# Substitutions in a Helical Minibinder against a Protein NO VEIN C-terminal Domain-Containing Protein

Target, from Micrococcaceae: MDTATRLAIENAAQDRLMRYYRERSWMVTDTRLNRPYDAVAVRGTEEIYLEAKGTQSAGRSVILTRNEVDHARRHPGQCRIGVWSGMRLIDGVVDSEAGTFRVIDLEPDDRDLRPRDYDWTIPAAPQ

Starting binder: QKEKLEKILKRLFKILEIIFFLEMIVFEEAKKSGNFEELQKVNNFLSEIHSIVKKMVERIIIKIQ

In silico complex, binder last:
């Protein structure tokens, strides 16, 4: 998947999730620049953290980084994830009518998480 | 041309940092004061500028790849 397509999908999923909450009276700020969450939202005394995931696939699973999981675990009840699956592009533009959008409480459980990659520390050289 | 585009990109990222800083000031003031009606309008304006600058950044990233 080329860079332009990946950015279009990511930005569309972000924008849709932010709009979903703005339409429900939340003040929402895009925090992807330098926070471990994609957006933050406030309404009254409630503050929540948002993750946006977009995919052209069926979206049976999504990729979460370790930082995203750790953040959600430090803030139980305060994290949400928006999943837009079955996304389709028409002439490089995301089709707003395609696919399915769901907003779900983000409460990662070890039983539902599978490791993807390992960072292997190279052993010290023999002495 | 690539070096010129990379310099422009660096400056645009600095602008994004300033916009984000302002967005967070507005966000924190809304939380503190409870004045969501007026501060939402400011936040929406900053969010539009954020989107414009981000699109400029993305166009340059795609161009230099």
């Amino acid at each position: 998947m080329d860079t332009a397509t990946r950015l279009a999908i990511e930005n569309a999923a972000q924008d849709r999730l932010m709009r979903y909450y703005r339409e429900r009276s939340w003040m929402v700020t895009d925090t992807r620049l330098n926070r471990p969450y994609d957006a933050v939202a406030v309404r009254g005394t409630e503050e929540i953290y948002l993750e946006a995931k977009g995919t052209q696939s069926a979206g049976r699973s999504v990729i979460l980084t370790r930082n995203e999981v750790d953040h959600a675990r430090r803030h139980p009840g305060q994290c949400r994830i928006g999943v837009w699956s079955g996304m389709r592009l028409i002439d490089g533009v995301v089709d707003s009518e395609a696919g399915t959008f769901r907003v779900i409480d983000l409460e990662p459980d070890d039983r539902d998480l599978r490791p993807r990659d390992y960072d292997w520390t190279i052993p010290a050289a023999p002495q | 041309q690539k070096e010129k585009l990379e310099k422009i990109l660096k400056r645009l990222f600095k602008i994004l940092e300033i916009i984000f800083f302002l967005e967070m000031i507005v966000f924190e003031e809304a939380k503190k004061s409870g004045n969501f009606e007026e501060l939402q309008k400011v936040n929406n304006f900053l969010s539009e500028i954020h989107s414009i600058v981000k699109k400029m950044v993305e166009r340059i990233i795609i161009k230099i790849q």

The site spanned a helical face of the target (Ala4, Leu7, Asn11, Asp15, Arg22), a sheet (Met27 to Asp30, Val40 to Val42, Glu47) and a loop (Thr31 to Arg35). The binder lay across it with two helices. All structures and binding effects described here were computed, not measured. Each variant was compared with the reference, the best design up to that point, and substitutions always refer to the binder.

1. According to the structural model, F20S + N44H + E58G + Q65F greatly decreased binding. Ser20 still met target Leu33 and Phe65 lay against target Thr3, but Gly58 gave up contact with target Leu7 and a hydrogen bond to target Asn11. That loss may have contributed, and the starting design remained the reference.

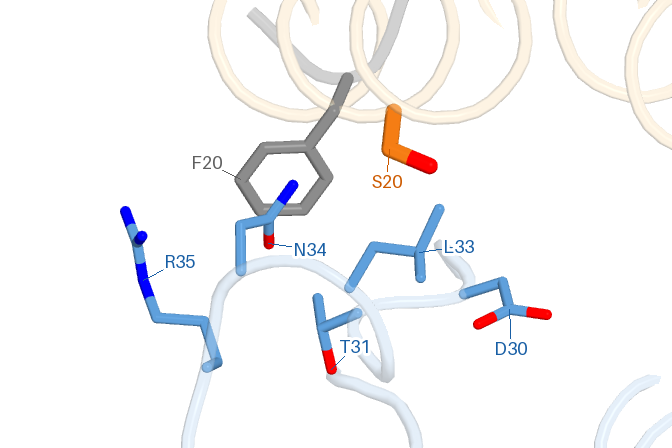
F20S beside target Asp30, Thr31, Leu33, Asn34 and Arg35, with the old side chain gray, the new one orange and target residues blue. The close-ups each come from a single predicted structure, whose polar contacts are dashed; a bond that most other predictions lack is treated as absent in the text.

2. The modeled complex suggested that L39I + E58L loosened binding considerably. Position 39, in the second helix, only grazed target Met27 either way. Leu58, farther along, met target Ala4 and Ala8 instead of Leu7 and could not hydrogen-bond to Asn11, suggesting that nonpolar contact was a poor replacement.

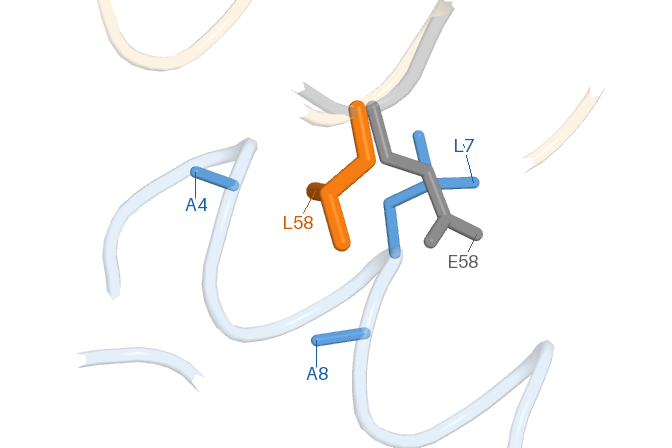
E58L near target Ala4, Leu7 and Ala8, with the old binder superposed on the new pose.

3. The complex bearing F27L + I62Q was likely much looser. In the first helix, Phe27 had covered target Thr29, Val40 and Val42, whereas the smaller Leu27 reached Met27 and Val42. Polar Gln62 lost the isoleucine's contact with target Ala4. Either reduction in hydrophobic packing could have been responsible.

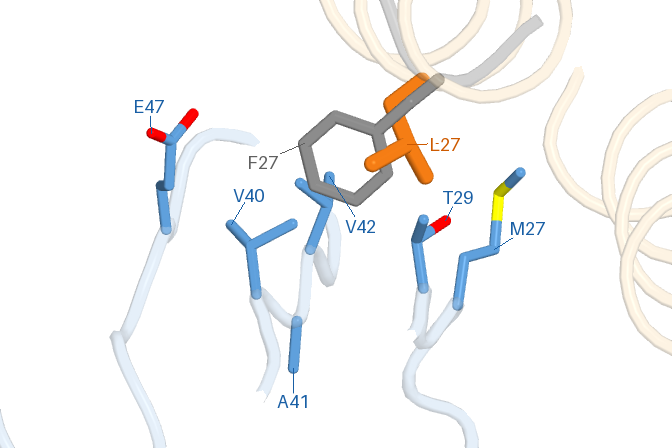
F27L with target Met27, Thr29, Val40, Ala41, Val42 and Glu47.

4. With F13Y + S51R, predicted binding went up, and this variant became the reference. Neither position had made steady contact before. Tyr13 now brushed target Leu7, Arg51 brushed target Asp15, and the binder's terminal Gln65 gained contact with target Ala4. Charge attraction to Asp15 may have helped, although such light contacts did not fully explain the gain.

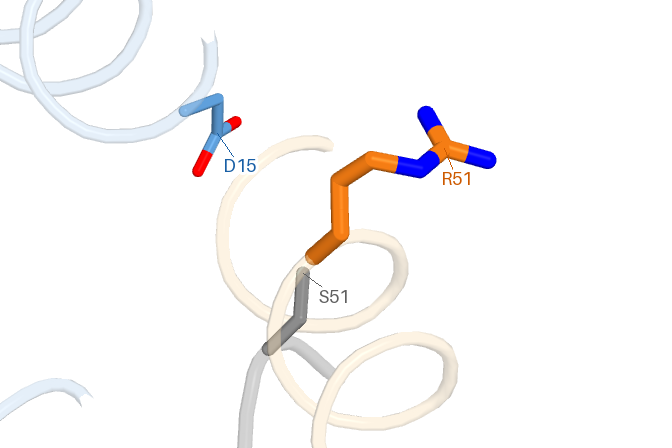
S51R beside target Asp15.

5. In the model, E23D + F36H sharply decreased binding. Asp23 moved closer against target Thr29, but His36 only skimmed target Met27, Val42 and Gly44. Phe36, in the second helix, had rested firmly on the first two, so a smaller, more polar ring probably suited this hydrophobic patch less well.

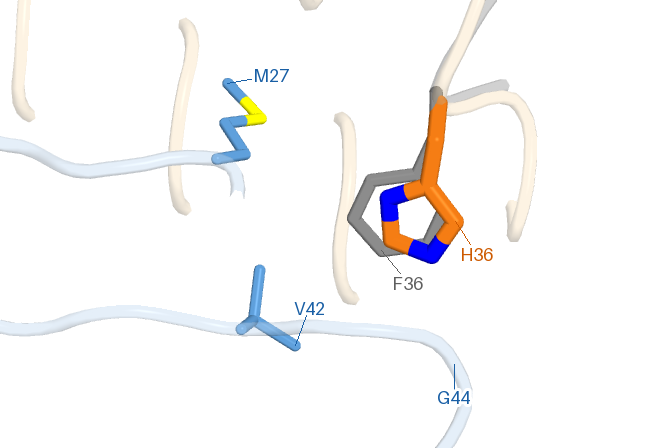
F36H with target Met27, Val42 and Gly44.

6. The modeled complex indicated that F20Y + K31E + R59K + Q65A loosened binding greatly. Tyr20 kept its contacts with target Asp30 and Leu33, and position 59 stayed off the interface. Glu31 replaced a salt bridge to target Glu47 with a likely repulsion, while Ala65 lost hydrogen bonds to target Asp2 and Ala4.

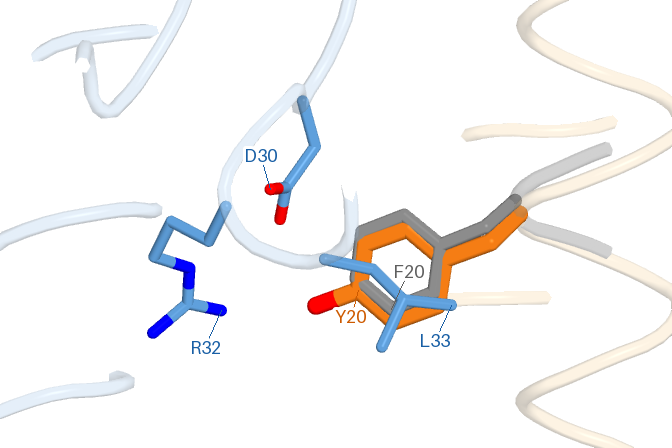
F20Y with target Asp30, Arg32 and Leu33.

7. The complex with E23G + R51F + K54R + E58M was probably far looser. Arg54 kept a salt bridge to target Asp15 but lost the one to Asp30. Met58 lay along target Ala4, Leu7 and Ala8 without bonding to Asn11, although Arg54 now did so. Phe51 removed a charge near Asp15, and Gly23 may have destabilized the first helix, leaving several possible causes.

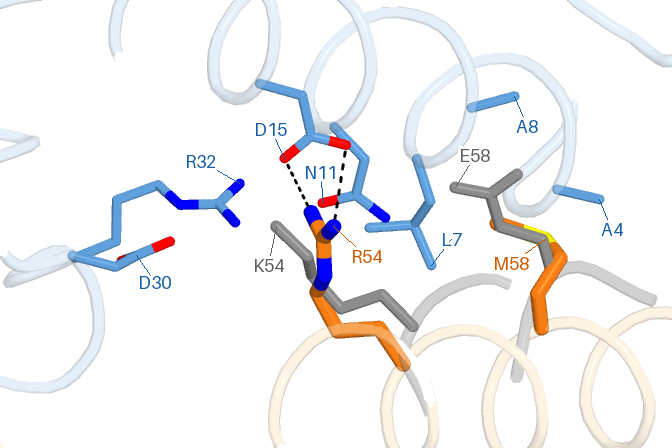
K54R + E58M with target Ala4, Leu7, Ala8, Asn11, Asp15, Asp30 and Arg32.

8. When N43Q + R51L was applied, computed binding fell steeply. Asn43, in the second helix, had hydrogen-bonded to both target Thr29 and the backbone of Val28. The longer Gln43 kept only the Thr29 bond, suggesting that reach mattered at this strand. Leu51 also removed the positive charge near target Asp15.

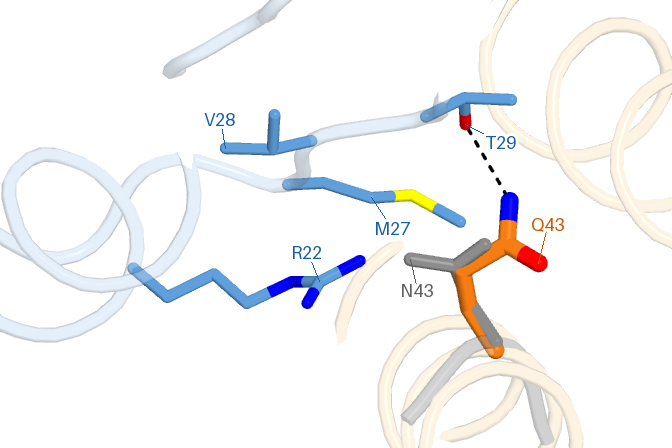
N43Q with target Arg22, Met27, Val28 and Thr29.

9. According to the model, K31R + R59Y markedly decreased binding. Arg31 preserved the salt bridge to target Glu47 but lost the lysine's contact with Val42, and binder Phe36 came away from target Met27. Tyr59 made no steady contact. Charge alone apparently did not reproduce what Lys31 supplied.

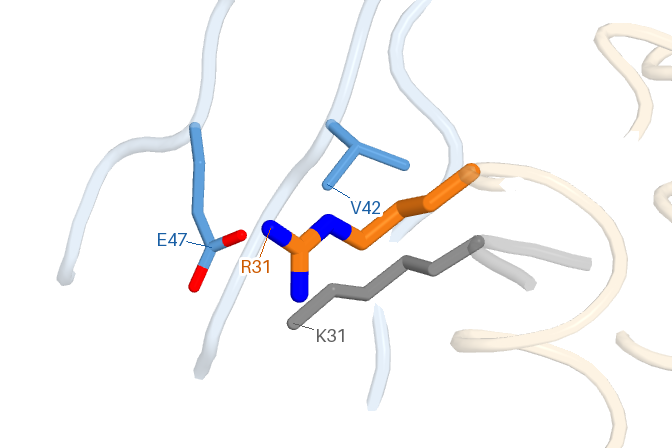
K31R with target Val42 and Glu47.

10. The modeled complex suggested that E23Q + S47G + V57A + R59K did not appreciably change binding, and the reference was retained. Gly47 lost a hydrogen bond to target Arg22, Ala57 lost a faint contact with target Leu7, and Gln23 settled against target Thr29. The binder also shifted, so new contacts may have offset the losses.

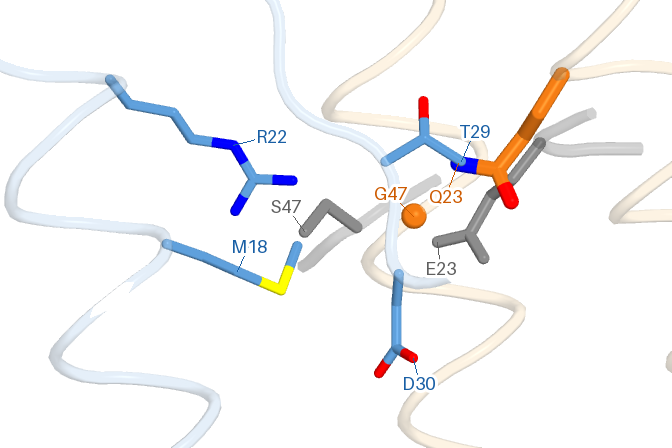
E23Q + S47G with target Met18, Arg22, Thr29 and Asp30.

11. The complex bearing E17D + E23F + K31E + Q65L was likely much looser. The binder could not be placed reliably, so its new contacts were unknown. The substitutions removed the lysine that had paired with target Glu47 and the glutamine that had bonded to target Asp2 and Ala4, both plausible costs.

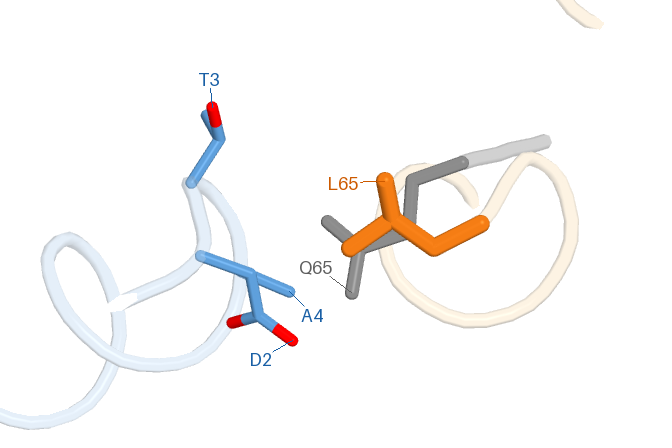
Q65L near target Asp2, Thr3 and Ala4, with the variant superposed on the earlier design's pose.

12. With K31R + L39T, predicted binding went down. Thr39, like the leucine, only grazed target Met27. Arg31 again held target Glu47 without reaching Val42, and binder Phe36 again lost target Met27. The repetition suggested that arginine disturbed packing on the sheet.

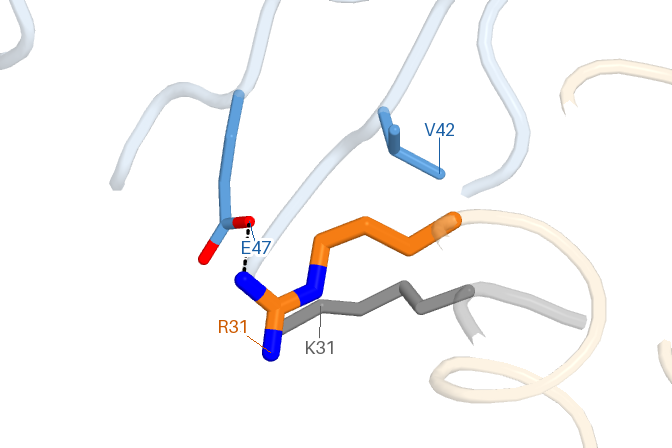
K31R beside target Val42 and Glu47.

13. In the structural model, K31R + H50N greatly decreased binding. Arg31 brought the same losses at target Val42 and Met27. In addition, the smaller Asn50 scarcely reached target Asp30, against which the histidine ring had rested, and binder Phe20 slid from target Asp30 and Leu33 toward Asn34.

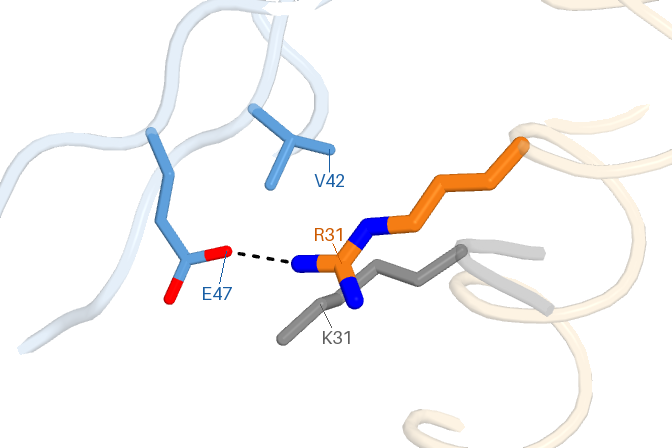
K31R near target Val42 and Glu47.

14. Modeling suggested that H50R + E58F loosened binding substantially. Arg50 maintained contact with target Asp30, but Phe58 made no steady contact, abandoning target Leu7, Ala8 and Asn11. Position 58 appeared to need a hydrogen-bonding group more than hydrophobic bulk.

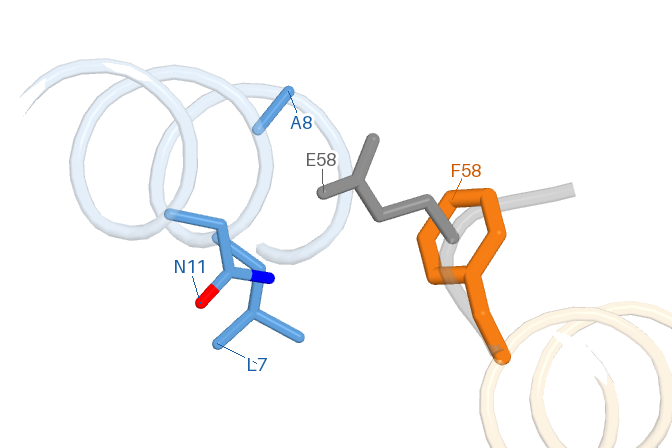
E58F with target Leu7, Ala8 and Asn11.

15. The complex with F36Y + Q40N + E58D + I60V was likely tighter, and this variant became the reference. Tyr36 lost target Met27 but kept Val42 and added a hydrogen bond to the Gly44 backbone, as its hydroxyl allowed. Asn40 closed against target Met27, while Asp58 retained target Leu7 and the bond to Asn11. Val60 stayed off the interface, and binder Phe20 spread along the target loop. No one substitution could be credited.

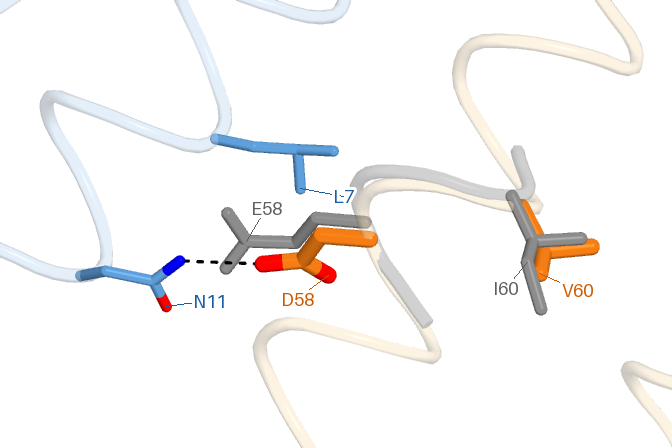
E58D + I60V with target Leu7 and Asn11, the old binder superposed on the new pose.

16. When Y13M + E17Y was applied, computed binding stayed about flat, and the reference stood. Both first-helix positions had rested against target Leu33. Met13 largely withdrew while Tyr17 kept the contact, suggesting some freedom in how this leucine was covered.

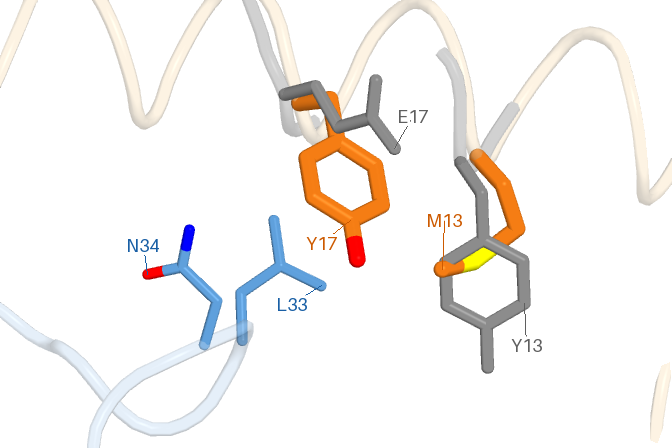
Y13M + E17Y with target Leu33 and Asn34.

17. According to the model, F20Y + F27E + K31V + S47F decreased binding severely. No dependable placement emerged, so any explanation rested on the old contacts. Glu27 introduced a charge where phenylalanine had covered target Met27, Val40, Ala41 and Val42. Val31 could not pair with target Glu47, nor could Phe47 replace the serine's bond to target Arg22.

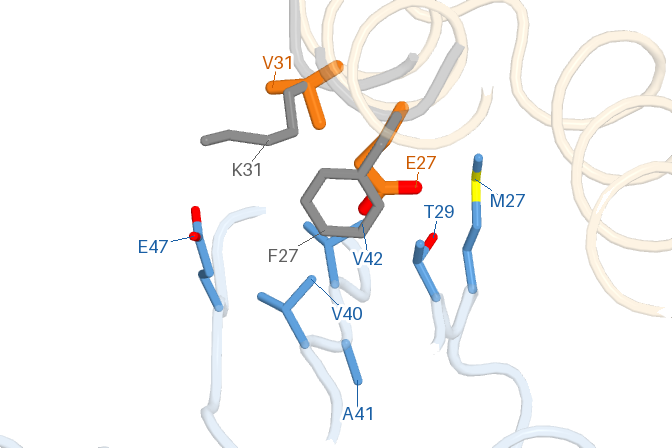
F27E + K31V near target Met27, Thr29, Val40, Ala41, Val42 and Glu47, with the variant superposed on the earlier design's pose.

The best design was variant 15, which carried F13Y + F36Y + Q40N + S51R + E58D + I60V relative to the start and had a confidently predicted interface.

Final binder: QKEKLEKILKRLYKILEIIFFLEMIVFEEAKKSGNYEELNKVNNFLSEIHRIVKKMVDRVIIKIQ

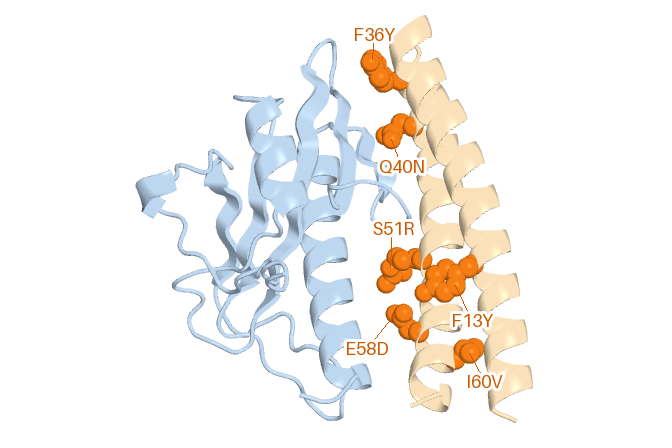
The final complex, with the target pale blue, the binder pale orange and side chains differing from the start as orange spheres.

Although no substitution was tested alone, the predictions favored a consistent pattern. The target's hydrophobic sheet patch around Met27 and Val42 was best covered by large aromatic rings, Phe27 and Tyr36, together with Lys31, which both touched Val42 and paired with Glu47. Binder Phe20 covered the loop around target Leu33, and Ile62 met target Ala4 and Leu7. Among polar contacts, the predictions favored Asn43 for target Val28 and Thr29, His50 against target Asp30, and aspartate or glutamate at 58 for target Asn11. Arg51 and Gln65 were also worth keeping, on weaker evidence.

The predictions disfavored glycine or hydrophobic residues at 58, arginine, glutamate or valine at 31, smaller or charged side chains at 27, histidine at 36, glutamine at 43, and serine or tyrosine at 20.